Q: The target is the Spermatogenesis-associated protein 20-like TRX domain-containing protein from Campylobacterota.

Target sequence: MGTYLYDFDEEIVKQKSVKFEGFEKALQRAKKEDKIIMIEAMSRTCHFCRKMEREVMIDTEVIRAIERDFIPVSIDISTHALPLGLKAELTPSFIFIDKYGNVLGNIPGAWGKQDFLALLKEAKEAAKSKKAKK

Starting nanobody binder, numbered sequentially along the chain: QVQLVESGGGLVQAGGSLRLSCAASGFSKRFSIMHWYRQAPGKEREWVAAIFYKGDQTHYADSVKGRFTISRDNAKNTVYLQMNSLKPEDTAVYYCNVKQYSFGEPPKDYWGQGTQVTVSS

Here is the predicted structure of the unmutated complex.
């Protein structure tokens, strides 16, 4: 079963943008690198998805924050199911999964830079809390 | 604590307009989304529109696109639903809802008591 697929808009994604992986590969890397999987649930016709990609996902500080602690995955939910039976009622949605497959959060919305950086910080804090209980 | 109070419902002829208000307090979460839902007699509650806490992102059900507009007045902590070109099919109790999203737990739902909208033919 295909649990992931990415769809790039070539015009938007070619410039200094976050590189997205397939979910199965992302899970393997998350285990090796001790990182958090970040799924962007999106669609090709989603205006807010494209706006965020153009304005936030190309920001150098955002790219560095993602690369440091996360494995990004992009899934077009108009054509593919989310992994683990997950659902996204609005696009974009950001779903965070730890290296053990536990869902840390499922947060809808297109975010500006500062709010998105805060979202990443909260995901990291949630992963630490889960790890500490182990 | 979150408190939600709807107002502005009433009886209106088809083709008319109404503006619903939801006075909403007690939420300040960055990741909260405010919604309007509606429920007609004998039907399941259906989603109508959403606006994010920041006020820039809006979404609409296909059945209301182009006719309804959701908006927010931050100074008054109030969310609005402007309903134009009303049809008898829009007759329902309209509910204000806040979904608060967070990490480590399911989203929390808060509901108002609802306001009746009746559209006569």
């Amino acid at each position: 079963m295909g649990t992931y697929l990415y769809d790039f808009d070539e015009e938007i994604v070619k410039q200094k943008s976050v590189k997205f992986e397939g979910f199965e590969k992302a899970l393997q890397r998350a285990k090796k690198e001790d990182k958090i999987i970040m799924i962007e649930a999106m669609s090709r016709t989603c205006h807010f998805c494209r706006k965020m990609e153009r304005e936030v996902m190309i920001d150098t500080e955002v790219i560095r924050a993602i690369e440091r602690d996360f494995i990004p995955v992009s899934i077009d939910i108009s054509t593919h199911a989310l992994p683990l039976g997950l659902k996204a009622e609005l696009t974009p949605s950001f779903i965070f999964i730890d290296k053990y497959g536990n869902v840390l959060g499922n947060i809808p919305g297109a975010w500006g830079k500062q709010d998105f950086l805060a979202l990443l910080k909260e995901a990291k804090e949630a992963a630490k809390s889960k790890k500490a209980k182990k | 604590q979150v408190q939600l109070v709807e107002s502005g419902g009433g009886l209106v002829q088809a083709g008319g307009s109404l503006r619903l208000s939801c006075a909403a307090s007690g939420f300040s979460k960055r990741f909260s989304i405010m919604h309007w839902y509606r429920q007609a007699p004998g039907k399941e509650r259906e989603w109508v529109a959403a606006i994010f806490y920041k006020g820039d992102q809006t979404h609409y059900a296909d059945s209301v696109k182009g006719r309804f507009t959701i908006s927010r007045d931050n100074a008054k902590n109030t969310v609005y639903l402007q309903m134009n070109s009303l049809k008898p099919e829009d007759t329902a109790v309209y509910y204000c809802n806040v979904k608060q999203y967070s990490f480590g737990e399911p989203p929390k739902d808060y509901w108002g008591q609802g306001t009746q909208v009746t559209v006569s033919s």

A: Every structure and binding outcome here is a prediction from a modelled interface, not a measurement.

Q: The first design makes binder mutations F31P and Y101V. F31 in CDR1 rests against target I107, W111, L119 and E122, and Y101 in CDR3 against target P108. Is predicted binding lower or higher?

A: Much lower, so the starting sequence remains the working design. P31 keeps only target W111, and V101 shifts to target I107. Binder F52 and Y53 gain contact with target W111, and Y53 hydrogen-bonds to target D115. These gains probably cannot replace two aromatic rings, though the mutations' effects cannot be separated.

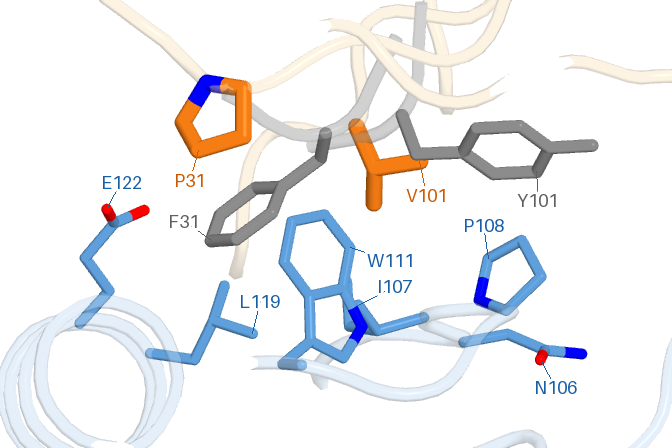
F31P and Y101V near target I107, P108 and W111, with old side chains gray, new ones orange and target residues blue. Dashes in these pictures mark polar contacts in a single prediction; the text follows the consensus of the predictions, so the two can differ.

Q: Binder R30 in CDR1 forms salt bridges with target D115 and E122, while Y101 meets target P108. Would R30I with Y101E tighten or loosen the grip?

A: Loosen it greatly, by prediction, and both are dropped. I30 has no stable partner, E101 still meets target P108, and binder F52 gains target W111. The cost could come from the lost salt bridges, a carboxylate beside nonpolar proline, or both.

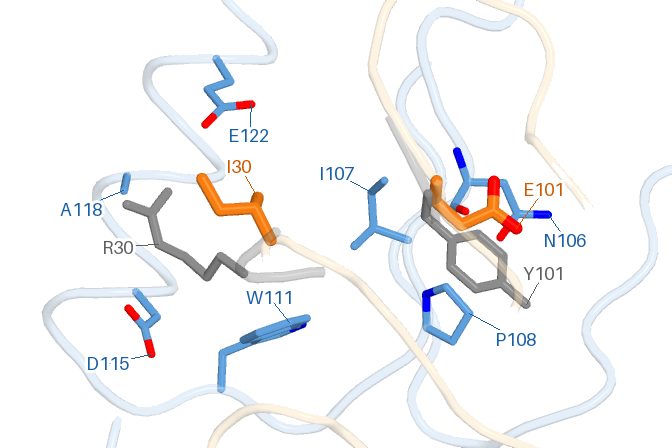
R30I and Y101E with target P108, D115 and E122.

Q: How should F31Y rank against the working design? It alters the binder ring lying against target I107, W111, L119 and E122.

A: Above it in predicted binding, so F31Y is carried forward. Y31 keeps those contacts and hydrogen-bonds to target E122, while binder I33 gains target L90. Tyrosine seems to suit a hydrophobic patch with an acidic edge, offering a ring to one and a hydroxyl to the other.

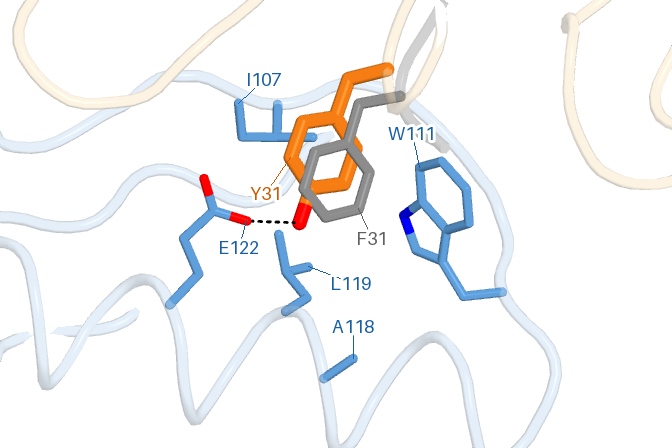
F31Y among target I107, W111, L119 and E122.

Q: If Y31S replaces that ring, with its packing and hydrogen bond, is the binder stronger or weaker?

A: Weaker, as modelled, so Y31 stays. S31 only grazes target I107 and W111. Serine also has a hydroxyl, but is probably too short to cover the patch or reach target E122.

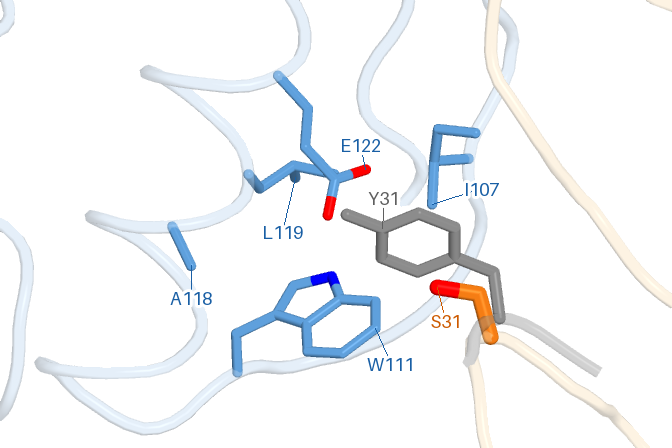
Y31S beside target I107, W111 and E122.

Q: Binder R30 now pairs with target E122 alone. How does R30K affect recognition?

A: Predicted recognition is essentially the same, and R30 stays. K30 forms the same salt bridge, so either positive side chain appears to serve.

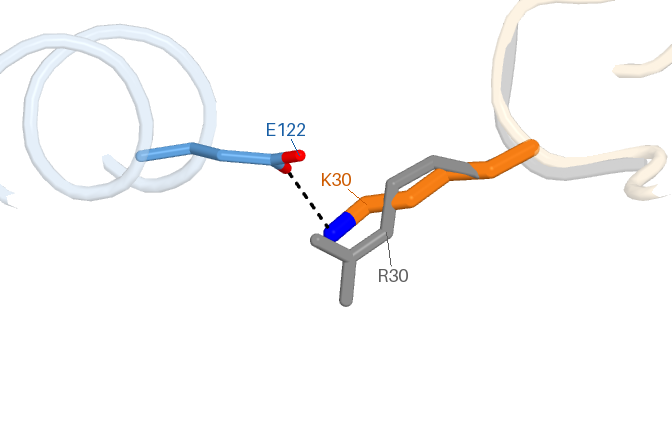
R30K with target E122.

Q: Binder G55 in CDR2 has no lasting contact with the target. Is G55I likely to hurt the interaction?

A: No, it is predicted to help, and it joins the working design. I55 lies against the target loop residues G109, A110 and W111. The added nonpolar packing likely outweighs the loss of a salt bridge between binder K54 and target D115.

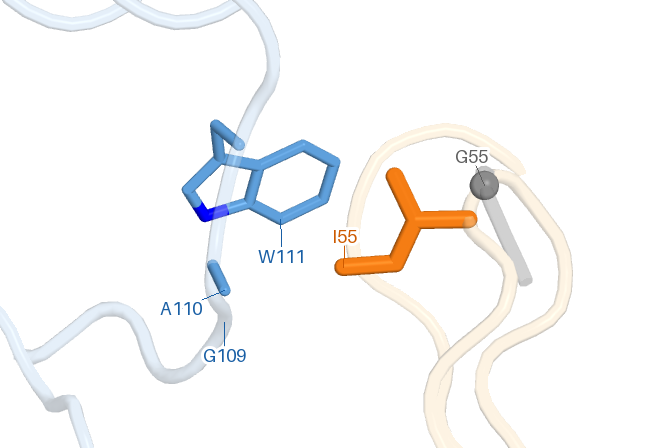
G55I beside target G109, A110 and W111.

Q: Next come Q57L and G104W. Binder Q57 in CDR2 touches target F48 and hydrogen-bonds to the backbone of target T91 and A110. Binder G104 in CDR3 shares a backbone hydrogen bond with target L104. Is binding lower or higher?

A: Far lower in the prediction, so neither is kept. L57 touches target F48 and A110 but loses the hydrogen bonds. W104 retains the backbone bond, contacts target N102, L104 and A126, and hydrogen-bonds to the A126 backbone. Binder K54 also regains target D115. Losing glutamine's polar bonds is a plausible cause, but tryptophan's bulk may contribute.

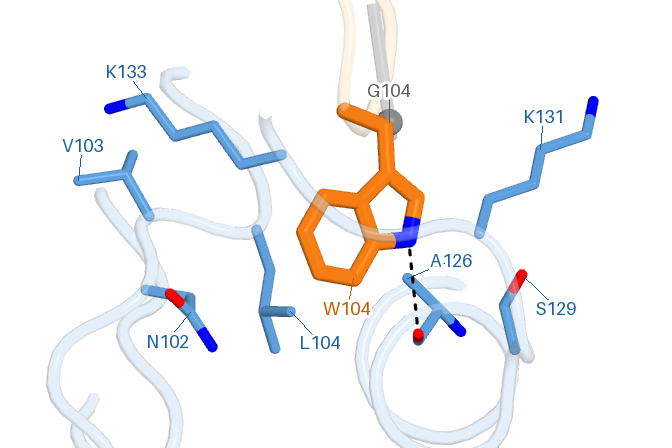
G104W near target N102, L104 and A126.

Q: Binder S102 in CDR3 only brushes target G105 and I107. Would S102A tighten or loosen the grip?

A: Neither is expected, and S102 stays. Alanine makes the same faint contacts, suggesting that the hydroxyl adds little.

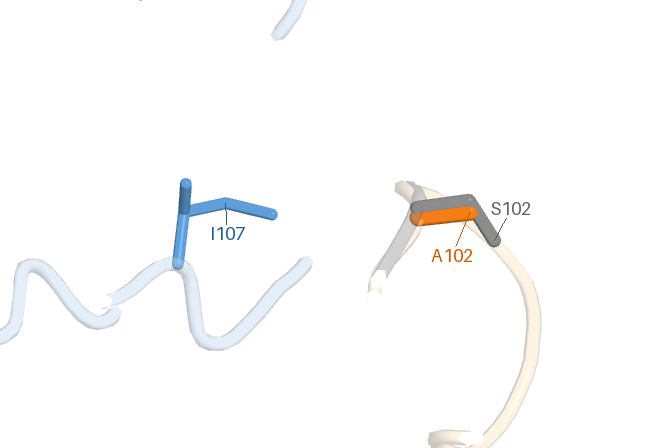
S102A beside target I107.

Q: Binder I33 in CDR1 contacts target L90 and P108, and binder G104 has its backbone bond to target L104. Where does I33V with G104L rank?

A: Above the working design in predicted binding, and both are carried forward. V33 keeps only target L90. Binder L104 preserves the backbone bond and settles against target L104, A126 and K130. That added packing may explain the gain, although neither mutation is tested alone.

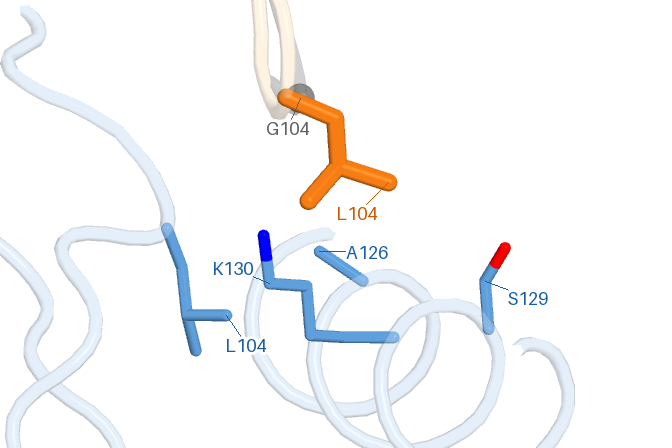
Binder G104L with target L104, A126 and K130.

Q: Binder S102 still skims target G105 and I107. Would S102R make a stronger or weaker binder?

A: Neither; the prediction is comparable, so serine remains. Even arginine makes only those glancing contacts, so this side chain probably points away from the interface.

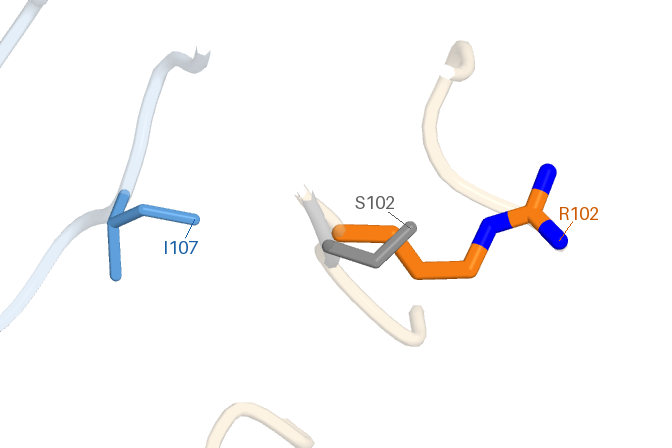
S102R beside target I107.

Q: What do S102G and F103N together do to recognition? Beside the lightly engaged S102, binder F103 nestles among target F96, L104, G105, I107, L119, E122, A123 and A126.

A: Predicted recognition suffers, and both are discarded. N103 merely brushes target V103, L104 and G105. G102 gains a backbone hydrogen bond with target N106, and binder E105 touches target V103 and hydrogen-bonds to N106. Binder L104, however, loses its backbone bond and its contact with target A126. Emptying the largely hydrophobic pocket between the target's strands and helix is the likely cost, though glycine may also rearrange the loop.

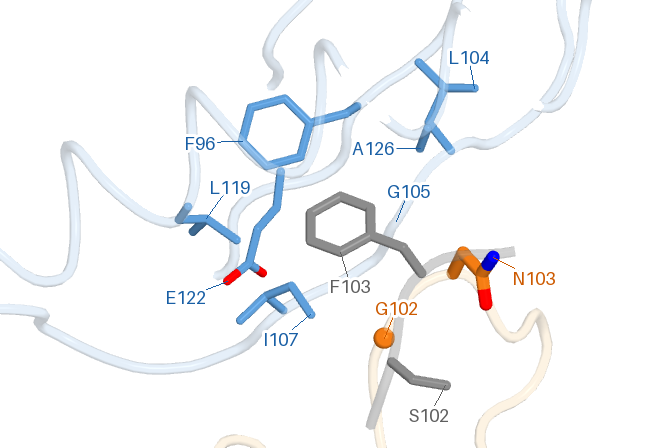
S102G and F103N with target F96, L104, I107 and L119.

Q: Binder K99 in CDR3 scarcely reaches target E89. Is K99R likely to hurt?

A: No, the modelled interaction stays about the same, and K99 is retained. R99 forms a salt bridge with target E89, but the cost of taking charges out of water may offset it.

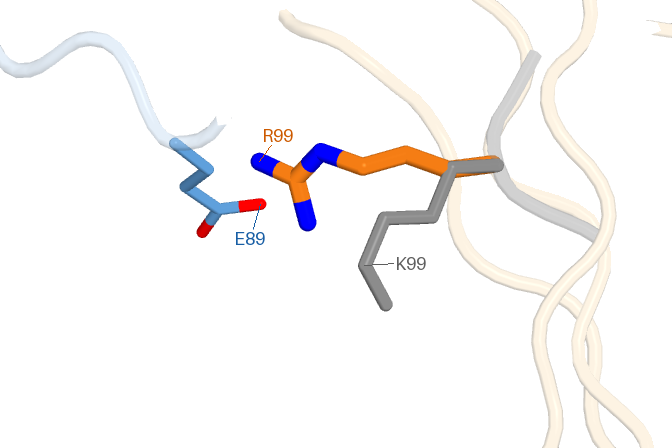
K99R with target E89.

Q: Binder Y31 covers target I107, W111, L119 and E122 and hydrogen-bonds to E122. Is binding lower or higher after Y31W?

A: Essentially the same, as computed, so Y31 stays. W31 reproduces the packing and the hydrogen bond, while binder R30 bridges to target D115 and binder F52 meets target W111. An aromatic ring bearing a hydrogen-bond donor seems to be what counts.

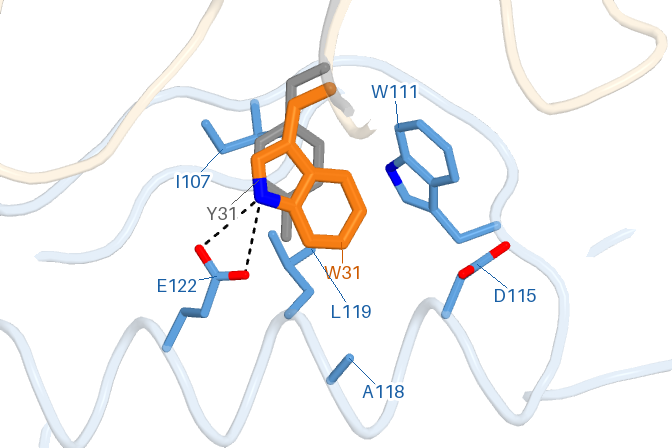
Y31W among target I107, W111, L119 and E122.

Q: Binder F52 in CDR2 lies against target L90, P108 and G109, and F103 fills the pocket around target F96 and L119. Would F52L with F103W tighten or loosen the grip?

A: Likely neither, by prediction, and the working design is unchanged. L52 makes only faint contact with those neighbours. W103 keeps the pocket contacts and hydrogen-bonds to target E122, and binder K54 gains target W111. Both mutations may be neutral, or a loss and a gain may cancel.

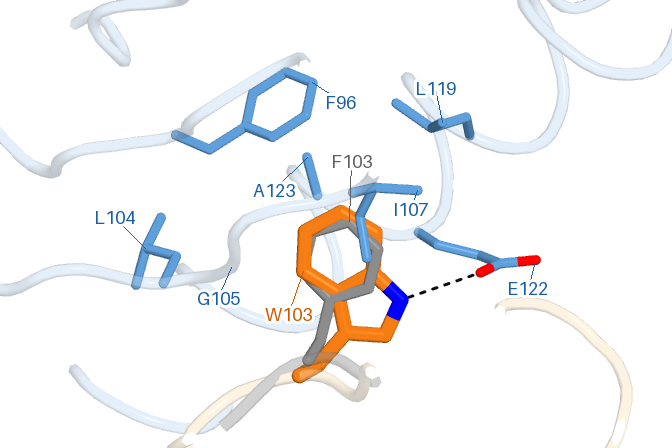
F103W among target F96, I107, L119 and E122.

Q: Binder K54 in CDR2 just grazes target W111, and binder P107 in CDR3 has no regular partner. How does K54N with P107E rank?

A: Level with the working design in predicted binding, so neither is adopted. Neither new residue holds a target contact, suggesting that these positions contribute little here.

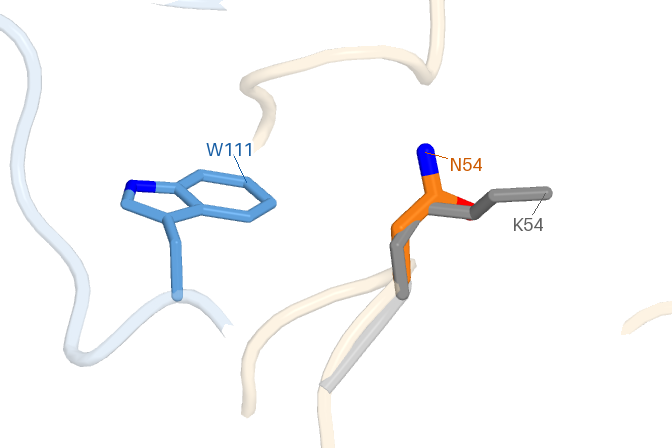
K54N near target W111.

Q: If R30H replaces the binder arginine paired with target E122, is the result stronger or weaker?

A: Neither; it is predicted to be comparable, and R30 stays. H30 loses the salt bridge and lightly touches target W111 and D115, while binder K54 settles against target W111. That bridge therefore looks dispensable.

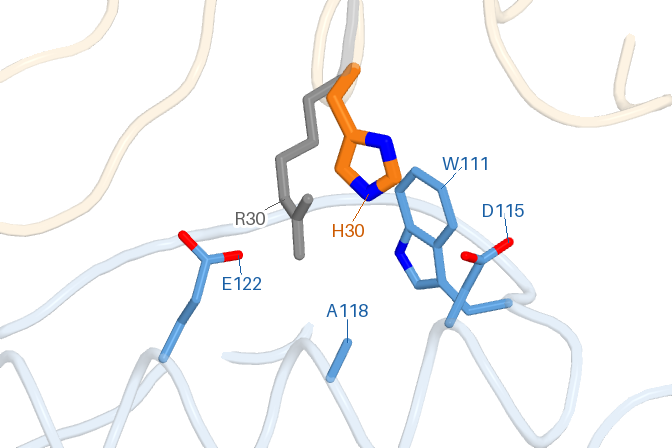
R30H with target W111, D115 and E122.

Q: Which design is best overall?

A: The one carrying F31Y, I33V, G55I and G104L. Its predicted binding is far better than the start's, and its interface is modelled with confidence.

Final sequence: QVQLVESGGGLVQAGGSLRLSCAASGFSKRYSVMHWYRQAPGKEREWVAAIFYKIDQTHYADSVKGRFTISRDNAKNTVYLQMNSLKPEDTAVYYCNVKQYSFLEPPKDYWGQGTQVTVSS

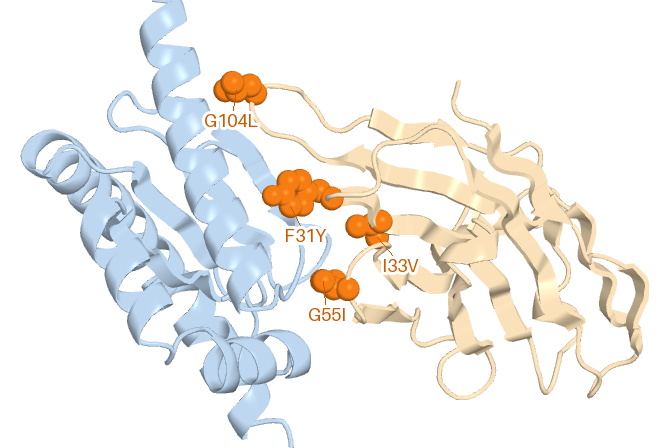
The final complex, with the target pale blue, the binder pale orange and side chains that differ from the start as orange spheres.

Q: What does this target want from a binder?

A: The predictions favor hydrophobic coverage supported by well-placed hydrogen bonds. Binder position 31 prefers an aromatic donor, tyrosine or tryptophan, covering target I107, W111 and L119 while reaching E122. Binder position 103 appears to need a large aromatic in the pocket around target F96. Aliphatic side chains extend the interface: isoleucine at binder 55 against target G109 to W111, and probably leucine at binder 104, with its backbone bond intact.

They also favor keeping binder Q57 bonded to the target backbone and binder Y101 against target P108, although that evidence comes from paired mutations. Binder V33, F52 and H59 complete the packing around target L90.

Avoid shrinking binder 31, and be wary of a small polar residue at 103 or of combining leucine at 57 with tryptophan at 104. Adjusting charges at binder 30, 54, 99, 102 and 107 brings no predicted gain.